The binder covered a patch of the molybdopterin-dependent oxidoreductase from Rhodocyclales where strand, helix and loop residues meet, with aliphatic side chains lying among charged ones. The binder was a nanobody, numbered here sequentially along its chain, as is the target. Every structure and every effect on binding was a computer prediction, not a measurement.

Target sequence: MTHGNEKFVSQHLEIAGLIKHPITLDVGDLKKLAQQSIGDTPLTCQSGADMGKTGKLQGVLLRDVLERADVISKAHNDVKKIIVVATATDGYKVVFSWSELFNSPVGQGVVIFFQRDGKALDDDEGRIALISTQDIRTGPRHVKWLNKIEVIKVVD

Starting nanobody: DVQLVESGGGLVQPGGSLRLSCAASGRTEDIFAMGWFRQAPGKEREFVVAITYGGTTHDAVSLEGRFTISRDNAKNTVYLQINSLRPEDTAVYYCASTSLLSPKSLEDPGNADYWGQGTLVTVSS

Predicted starting complex, target first:
Amino acid sequence: MTHGNEKFVSQHLEIAGLIKHPITLDVGDLKKLAQQSIGDTPLTCQSGADMGKTGKLQGVLLRDVLERADVISKAHNDVKKIIVVATATDGYKVVFSWSELFNSPVGQGVVIFFQRDGKALDDDEGRIALISTQDIRTGPRHVKWLNKIEVIKVVD
Amino acid sequence: DVQLVESGGGLVQPGGSLRLSCAASGRTEDIFAMGWFRQAPGKEREFVVAITYGGTTHDAVSLEGRFTISRDNAKNTVYLQINSLRPEDTAVYYCASTSLLSPKSLEDPGNADYWGQGTLVTVSS
Repeated sequence: MTHGNEKFVSQHLEIAGLIKHPITLDVGDLKKLAQQSIGDTPLTCQSGADMGKTGKLQGVLLRDVLERADVISKAHNDVKKIIVVATATDGYKVVFSWSELFNSPVGQGVVIFFQRDGKALDDDEGRIALISTQDIRTGPRHVKWLNKIEVIKVVD
Repeated sequence: DVQLVESGGGLVQPGGSLRLSCAASGRTEDIFAMGWFRQAPGKEREFVVAITYGGTTHDAVSLEGRFTISRDNAKNTVYLQINSLRPEDTAVYYCASTSLLSPKSLEDPGNADYWGQGTLVTVSS
């Protein structure tokens, strides 16, 4: 996968899948939601190597977006079969379970962010990105150029 | 609480134009989308158009081209421009708001969190 290419820069975040109406949000829309300010967070790759720190991030919680998305899941027992897939413009994907987002400490730190140190993200990260700050290794679920969140029910 | 106040209604001749306003006050941070409904005499309230904070719009299919929504976020106000007015456009026009992220959600009046009191538009010769 190539990084640092301007054509991968995401301008919008699509929310789709098991929701009543598909949603497209830009940074202005995200700024309307409850804001999260995340202090400097260690970046650790899958191997455990130190990759530096994030700087101060500004964004919104993924779970807060999902709460306003009118998700099609009316029975409480269905939520344990739901996963949420975050996809970058270059095809990079990560997965969260619904329970991870809403019923674990991890969900308190899954942030869709659009500013670093008071400035918009550069083209190497896109305009919109995601990080799971409570992960032991934060690198694998650091999604640059985030452009899609899909809500999917695991089938029998 | 959120308060929605419509204005700009009145008597107009067929073929004319009118611009309605809806100003939101109170806890406007809870509003993500605003929109317009109308209710003609003897008819059910029908969805006209909605717009999100970021400017994404959704129109009722049956009203294509004559109804345009816009917004001024600094004033927490949305506007409905109605062109080529016809007698069947005579109705009370209601403003509504929702915290849901899709303008399509307002098609269902049950998804509206707040309503205005309405402004009457009368189209007659």

At the outset, CDR1 and CDR2 lay against the target's Leu25, Asp29 and Lys32, while CDR3 reached its His21, Ile23, Leu25, Val65 and Arg68. Each candidate was made by mutating the running best, initially this starting nanobody, and was compared with it.

The first candidate had serine in place of Tyr53, which rested on the target's Lys32, and isoleucine in place of Leu101. That leucine packed against the target's Ile23, Leu25, Val65 and Arg68, with a backbone-to-backbone hydrogen bond to Arg68. The pair underperformed badly in silico, and no reliable pose emerged. Losing the ring may have cost packing, or isoleucine's branch near the backbone may have fitted poorly.

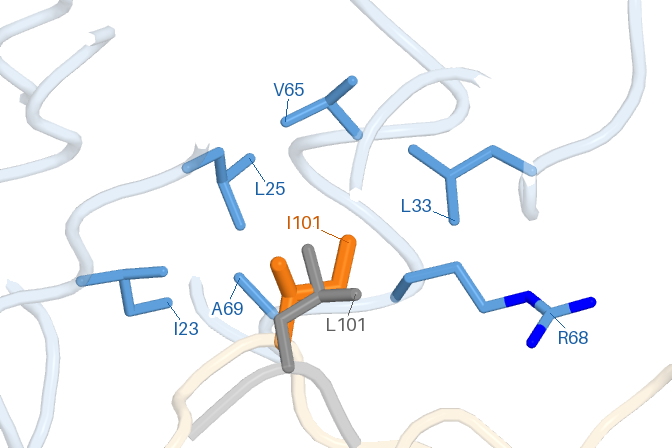
Isoleucine in place of Leu101 near target Ile23, Leu25, Val65 and Arg68, with the old side chain gray, the new one orange and target residues blue. Only one of the repeated predictions is pictured each time, with dashes for its possible hydrogen bonds; the text counts only contacts that most of the models share.

Next came glycine in place of Ser99, a CDR3 residue that only grazed the target's Arg68. This mutation was expected to enhance affinity, and the candidate became the running best. Gly99 formed a backbone hydrogen bond to Arg68, probably because shedding the side chain let the loop approach or turn more freely.

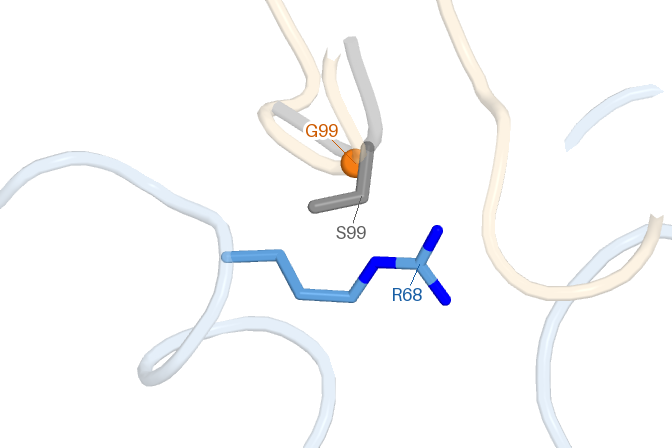
Glycine in place of Ser99, beside target Arg68.

Serine in place of Thr56, which had no lasting target contact, was combined with phenylalanine in place of Ser105, which brushed the target's His21 and Asp70. The result was a large predicted loss. The nanobody could not be placed with confidence, so contacts offered no explanation.

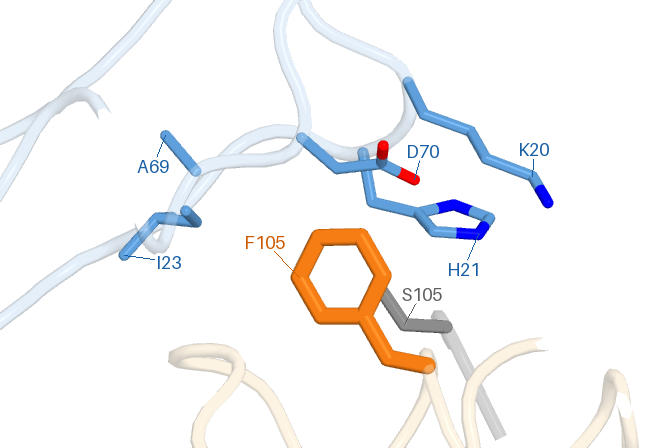
Phenylalanine in place of Ser105, near target Lys20, His21, Ile23 and Asp70.

Phenylalanine in place of Ser105 was then paired with serine in place of Thr52, another residue without a steady contact. This candidate outperformed the running best in silico and replaced it. Phe105 packed on the target's His21 and Asp70, and Ser52 lightly touched its Ile23. Elsewhere the binder's Ile31 gained a backbone hydrogen bond to Lys32, Leu101 packed on Leu25, and Phe32 traded Asp29 for Arg68. The ring plausibly covered surface that serine could scarcely reach, but its opposite fates in two candidates suggested that the accompanying mutation mattered.

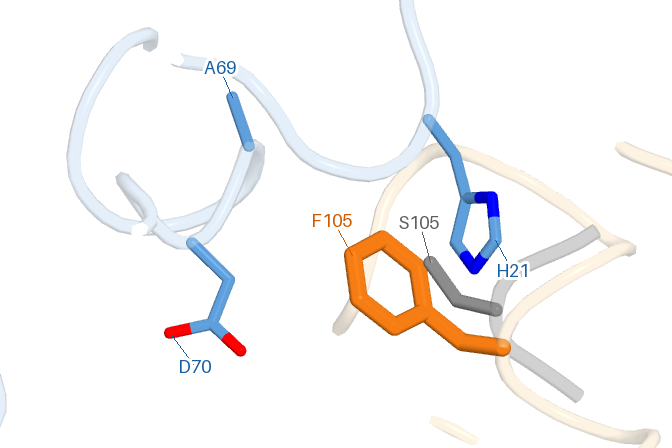
Phenylalanine in place of Ser105, with target His21, Ala69 and Asp70.

The following candidate put tryptophan in place of Tyr53, still on the target's Lys32, and leucine in place of Phe105, on its His21 and Asp70. By the model it was much less likely to bind, and its pose was unresolved. Leucine may have lacked the flat face needed against histidine, though the bulkier ring at 53 could also have contributed.

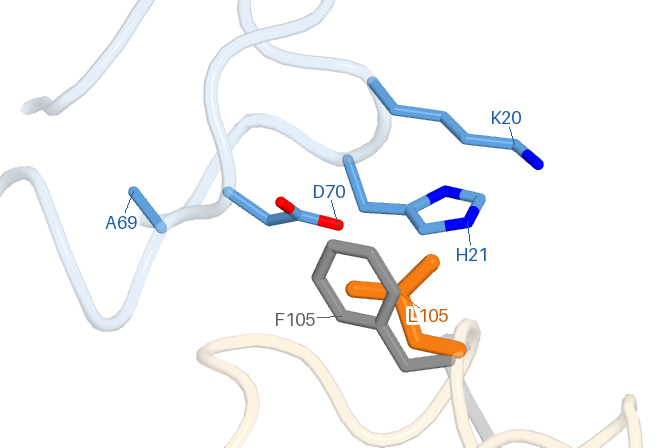
Leucine in place of Phe105, overlaid on the earlier design's pose near target Lys20, His21, Ala69 and Asp70.

Another placed histidine at 53 instead of the tyrosine on the target's Lys32, serine in place of Gly99, which bonded to Arg68, and arginine in place of Leu101, which lay on Ile23, Leu25, Arg68 and Ala69. Together these were expected to hurt greatly, and no dependable pose remained. Serine undid an earlier predicted gain, and arginine presumably brought positive charge into a greasy site already bordered by Arg68.

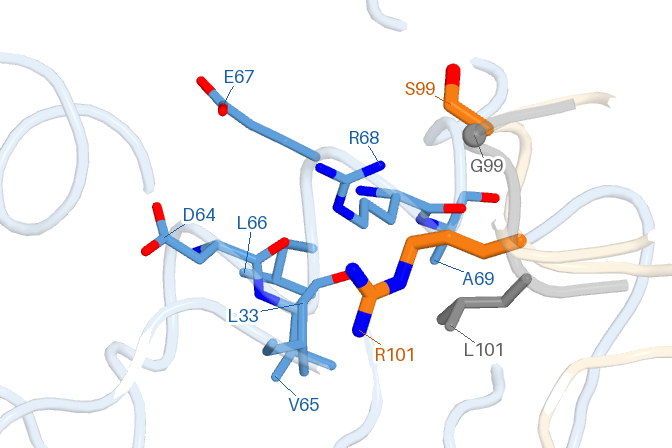
Arginine in place of Leu101 and serine in place of Gly99, overlaid on the earlier design's pose near target Leu33, Val65, Arg68 and Ala69.

Aspartate in place of Thr28, which had a backbone hydrogen bond to the target's Lys32, came with methionine in place of Phe105, the ring on His21 and Asp70. A steep predicted loss followed, with no trustworthy pose. Any attraction between aspartate and lysine was apparently insufficient, and flexible methionine may have been a poor substitute for a rigid ring.

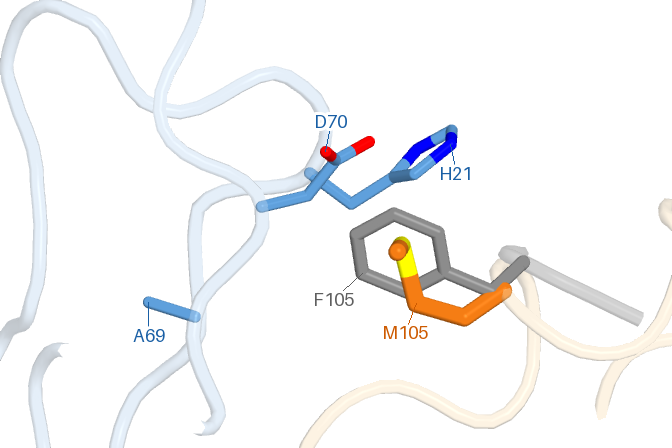
Methionine in place of Phe105, near target His21, Ala69 and Asp70.

The next pair was arginine in place of the binder's Phe32, then packed on the target's Lys32, Leu33 and Arg68, and phenylalanine in place of Leu101 at the aliphatic patch. It was expected to reduce affinity sharply. Without a settled pose, the reasons were conjectural: arginine would face positive neighbours, and phenylalanine might crowd the space that leucine occupied.

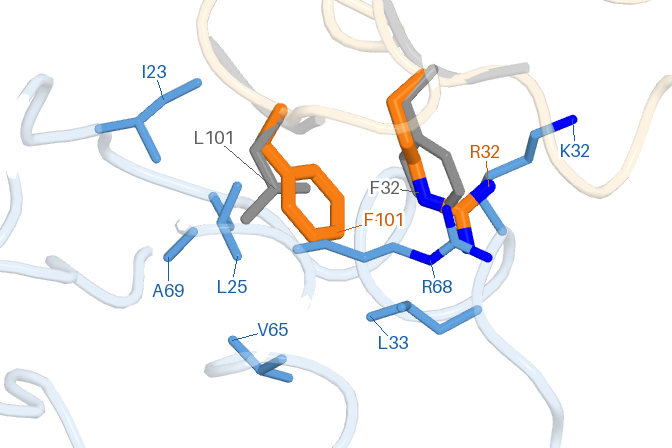
Phenylalanine in place of Leu101 and arginine in place of Phe32, overlaid on the earlier design's pose near target Ile23, Leu25, Lys32 and Arg68.

Tryptophan in place of Tyr53, on the target's Lys32, was next joined by arginine in place of Leu100 and glutamate in place of Lys104. The latter positions packed on the target's Arg68 and His21, respectively. The candidate underperformed by a wide margin in silico and gave no convincing pose. Repulsion between the new arginine and Arg68 was one possible cause, and disturbed packing at His21 another.

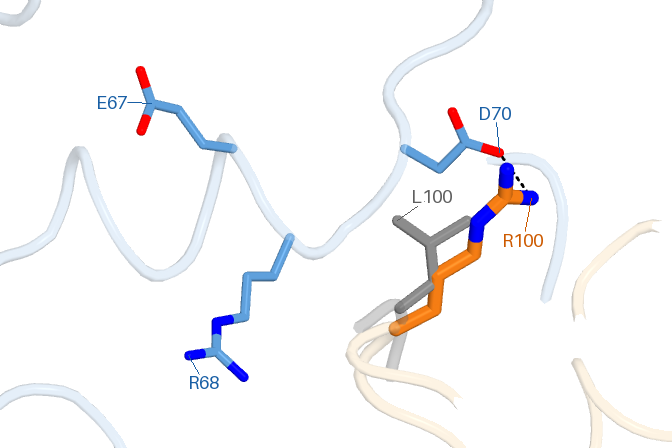
Arginine in place of Leu100, near target Glu67, Arg68 and Asp70.

Tryptophan in place of Tyr53, the ring on the target's Lys32, was then tested alone. By the model, this candidate was less likely to bind. Trp53 still packed on Lys32, but the binder's Thr28 and Ile31 lost their backbone hydrogen bonds to that lysine. Phe32 moved off it onto the target's Leu25 and Asp29, and Leu101 picked up Val65. The larger ring seemed to displace CDR1 in this setting. Because a pose survived, the earlier collapses with Trp53 probably involved its companion mutations.

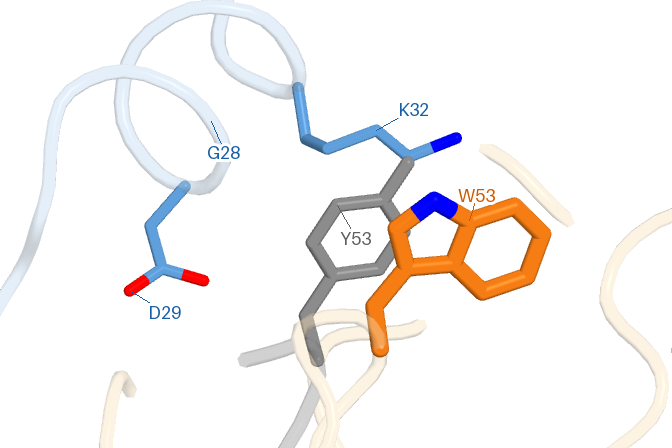
Tryptophan in place of Tyr53, beside target Gly28, Asp29 and Lys32.

Asparagine in place of Tyr53 was tried with tyrosine in place of Ser102, changing residues that lay against the target's Lys32 and His21, respectively. The predicted loss was large, and the model found no firm placement. Asparagine offers little surface for a lysine's hydrocarbon stem, and tyrosine may have been too big for the space beside His21.

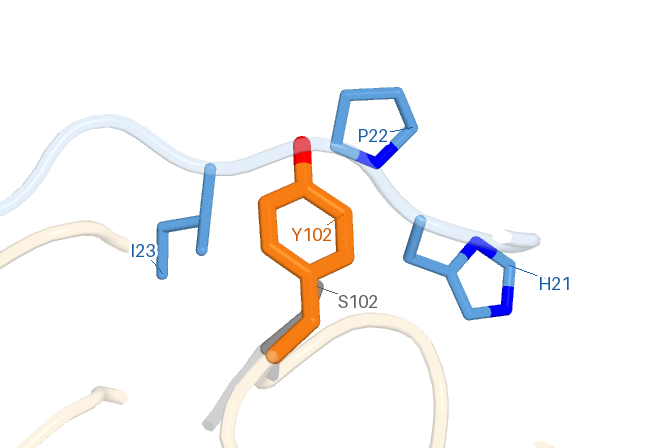
Tyrosine in place of Ser102, overlaid on the earlier design's pose near target His21, Pro22 and Ile23.

A further candidate combined tryptophan in place of Tyr53, on the target's Lys32, with asparagine in place of Ala33 and aspartate in place of Asn111, neither of which had held a steady contact. The set was expected to help, and it became the running best. Asp111 formed a salt bridge with the target's Lys20, despite lying near the like-charged Asp70. Trp53 stayed on Lys32, while Asn33 made no lasting contact.

Elsewhere, the binder's Lys104 gained a backbone hydrogen bond to His21, and Phe105 reached Ile23. Phe32 regained Asp29 but left Leu33 and Arg68, and Ile31 lost its bond to Lys32. Since tryptophan alone had been a predicted loss, its companions evidently made the difference. The salt bridge was an appealing explanation, but an indirect effect of Asn33 could not be excluded.

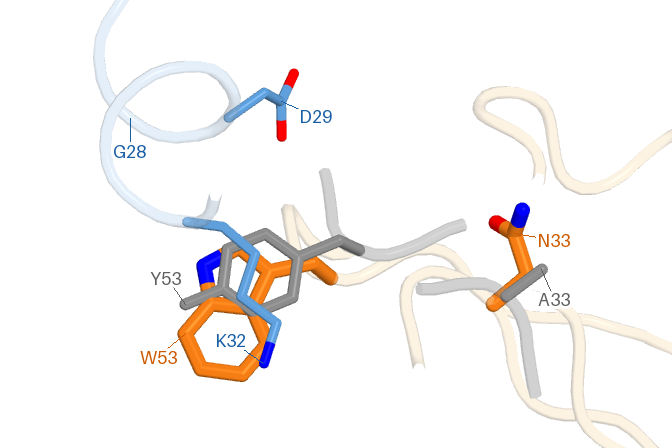
Tryptophan in place of Tyr53 and asparagine in place of Ala33, with target Gly28, Asp29 and Lys32.

Aspartate in place of Glu29, which skimmed the target's Lys32 and Arg68, was accompanied by histidine in place of the non-contacting Asn33 and alanine in place of Gly99, bonded to Arg68. Affinity was expected to fall greatly, and no credible pose was found. Even a methyl group at 99 may have obstructed the backbone's approach, consistent with the serine results, though the other mutations could share the blame.

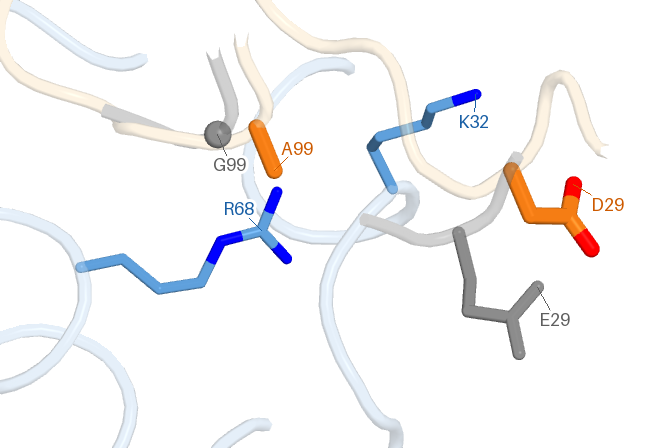
Aspartate in place of Glu29 and alanine in place of Gly99, near target Lys32 and Arg68.

Then came glutamate in place of Phe32, isoleucine in place of Leu101 and leucine in place of Phe105. The old residues lay, respectively, on the target's Leu25, Asp29 and Lys32, on its aliphatic patch, and on its Lys20, His21, Ile23 and Asp70. This candidate fell far short in silico, with its pose undetermined. It probably disrupted packing across the site, and glutamate may also have repelled Asp29.

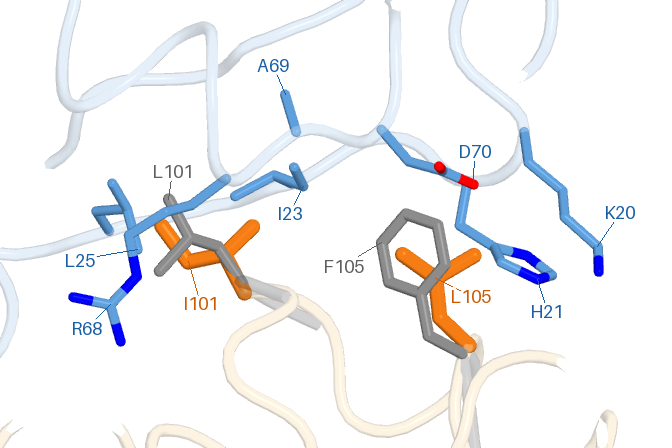
Isoleucine in place of Leu101 and leucine in place of Phe105, overlaid on the earlier design's pose near target His21, Ile23, Leu25, Arg68 and Asp70.

Phenylalanine in place of Glu29, at the fringe of the target's Lys32 and Arg68, was paired with tyrosine in place of Leu101, on Ile23, Leu25, Val65 and Arg68. The model judged binding far less likely and yielded no secure pose. Tyrosine may have overfilled the leucine site, while removing glutamate gave up a charge suited to its basic neighbours.

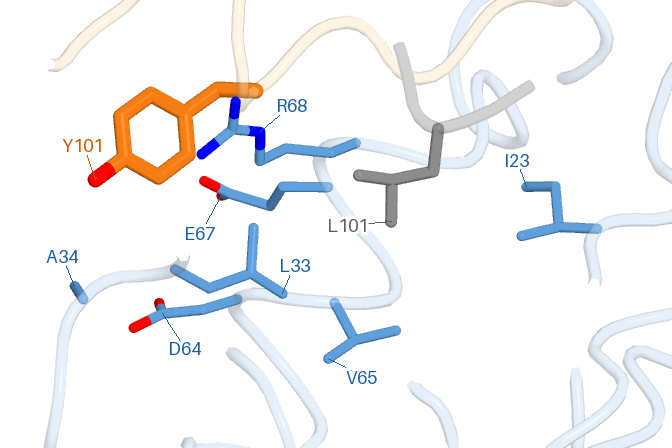
Tyrosine in place of Leu101, overlaid on the earlier design's pose near target Ile23, Leu33, Val65 and Arg68.

The overall best therefore carried Asn33, Ser52, Trp53, Gly99, Phe105 and Asp111. It far outperformed the starting nanobody in silico, with a moderately confident predicted interface.

Final nanobody: DVQLVESGGGLVQPGGSLRLSCAASGRTEDIFNMGWFRQAPGKEREFVVAISWGGTTHDAVSLEGRFTISRDNAKNTVYLQINSLRPEDTAVYYCASTGLLSPKFLEDPGDADYWGQGTLVTVSS

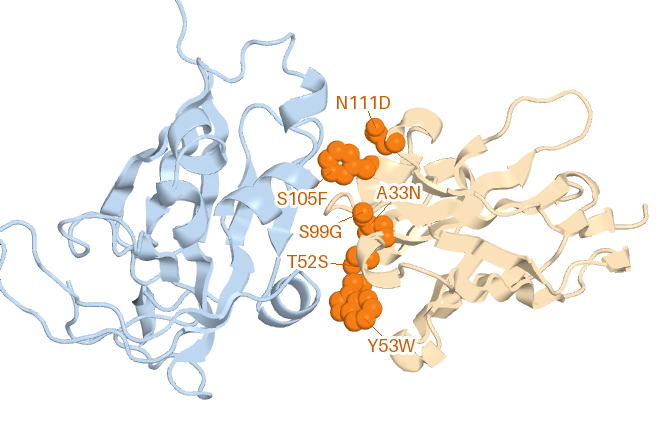
The final complex, with the target pale blue, the binder pale orange and side chains that differ from the start as orange spheres.

For this target, the predictions favored leucine at binder position 101, seated on Ile23, Leu25 and Val65 and bonded through its backbone to Arg68, with glycine at 99 and leucine at 100 also engaging that arginine. They favored phenylalanine at 105 and lysine at 104 against the target's His21, and aspartates at 108 and 111 paired with its Lys20. Around the target's Lys32, they favored a backbone hydrogen bond from position 28, phenylalanine at 32 and a large aromatic ring at 53, with tryptophan preferred only alongside Asn33 and Asp111.

They disfavored replacing Leu101, adding a side chain at 99, removing the rings at 32, 53 or 105, and placing arginine near the target's Arg68. Apart from glycine's advantage over serine at 99, these cautions came from combined mutations, so each was a pattern across candidates rather than an isolated effect.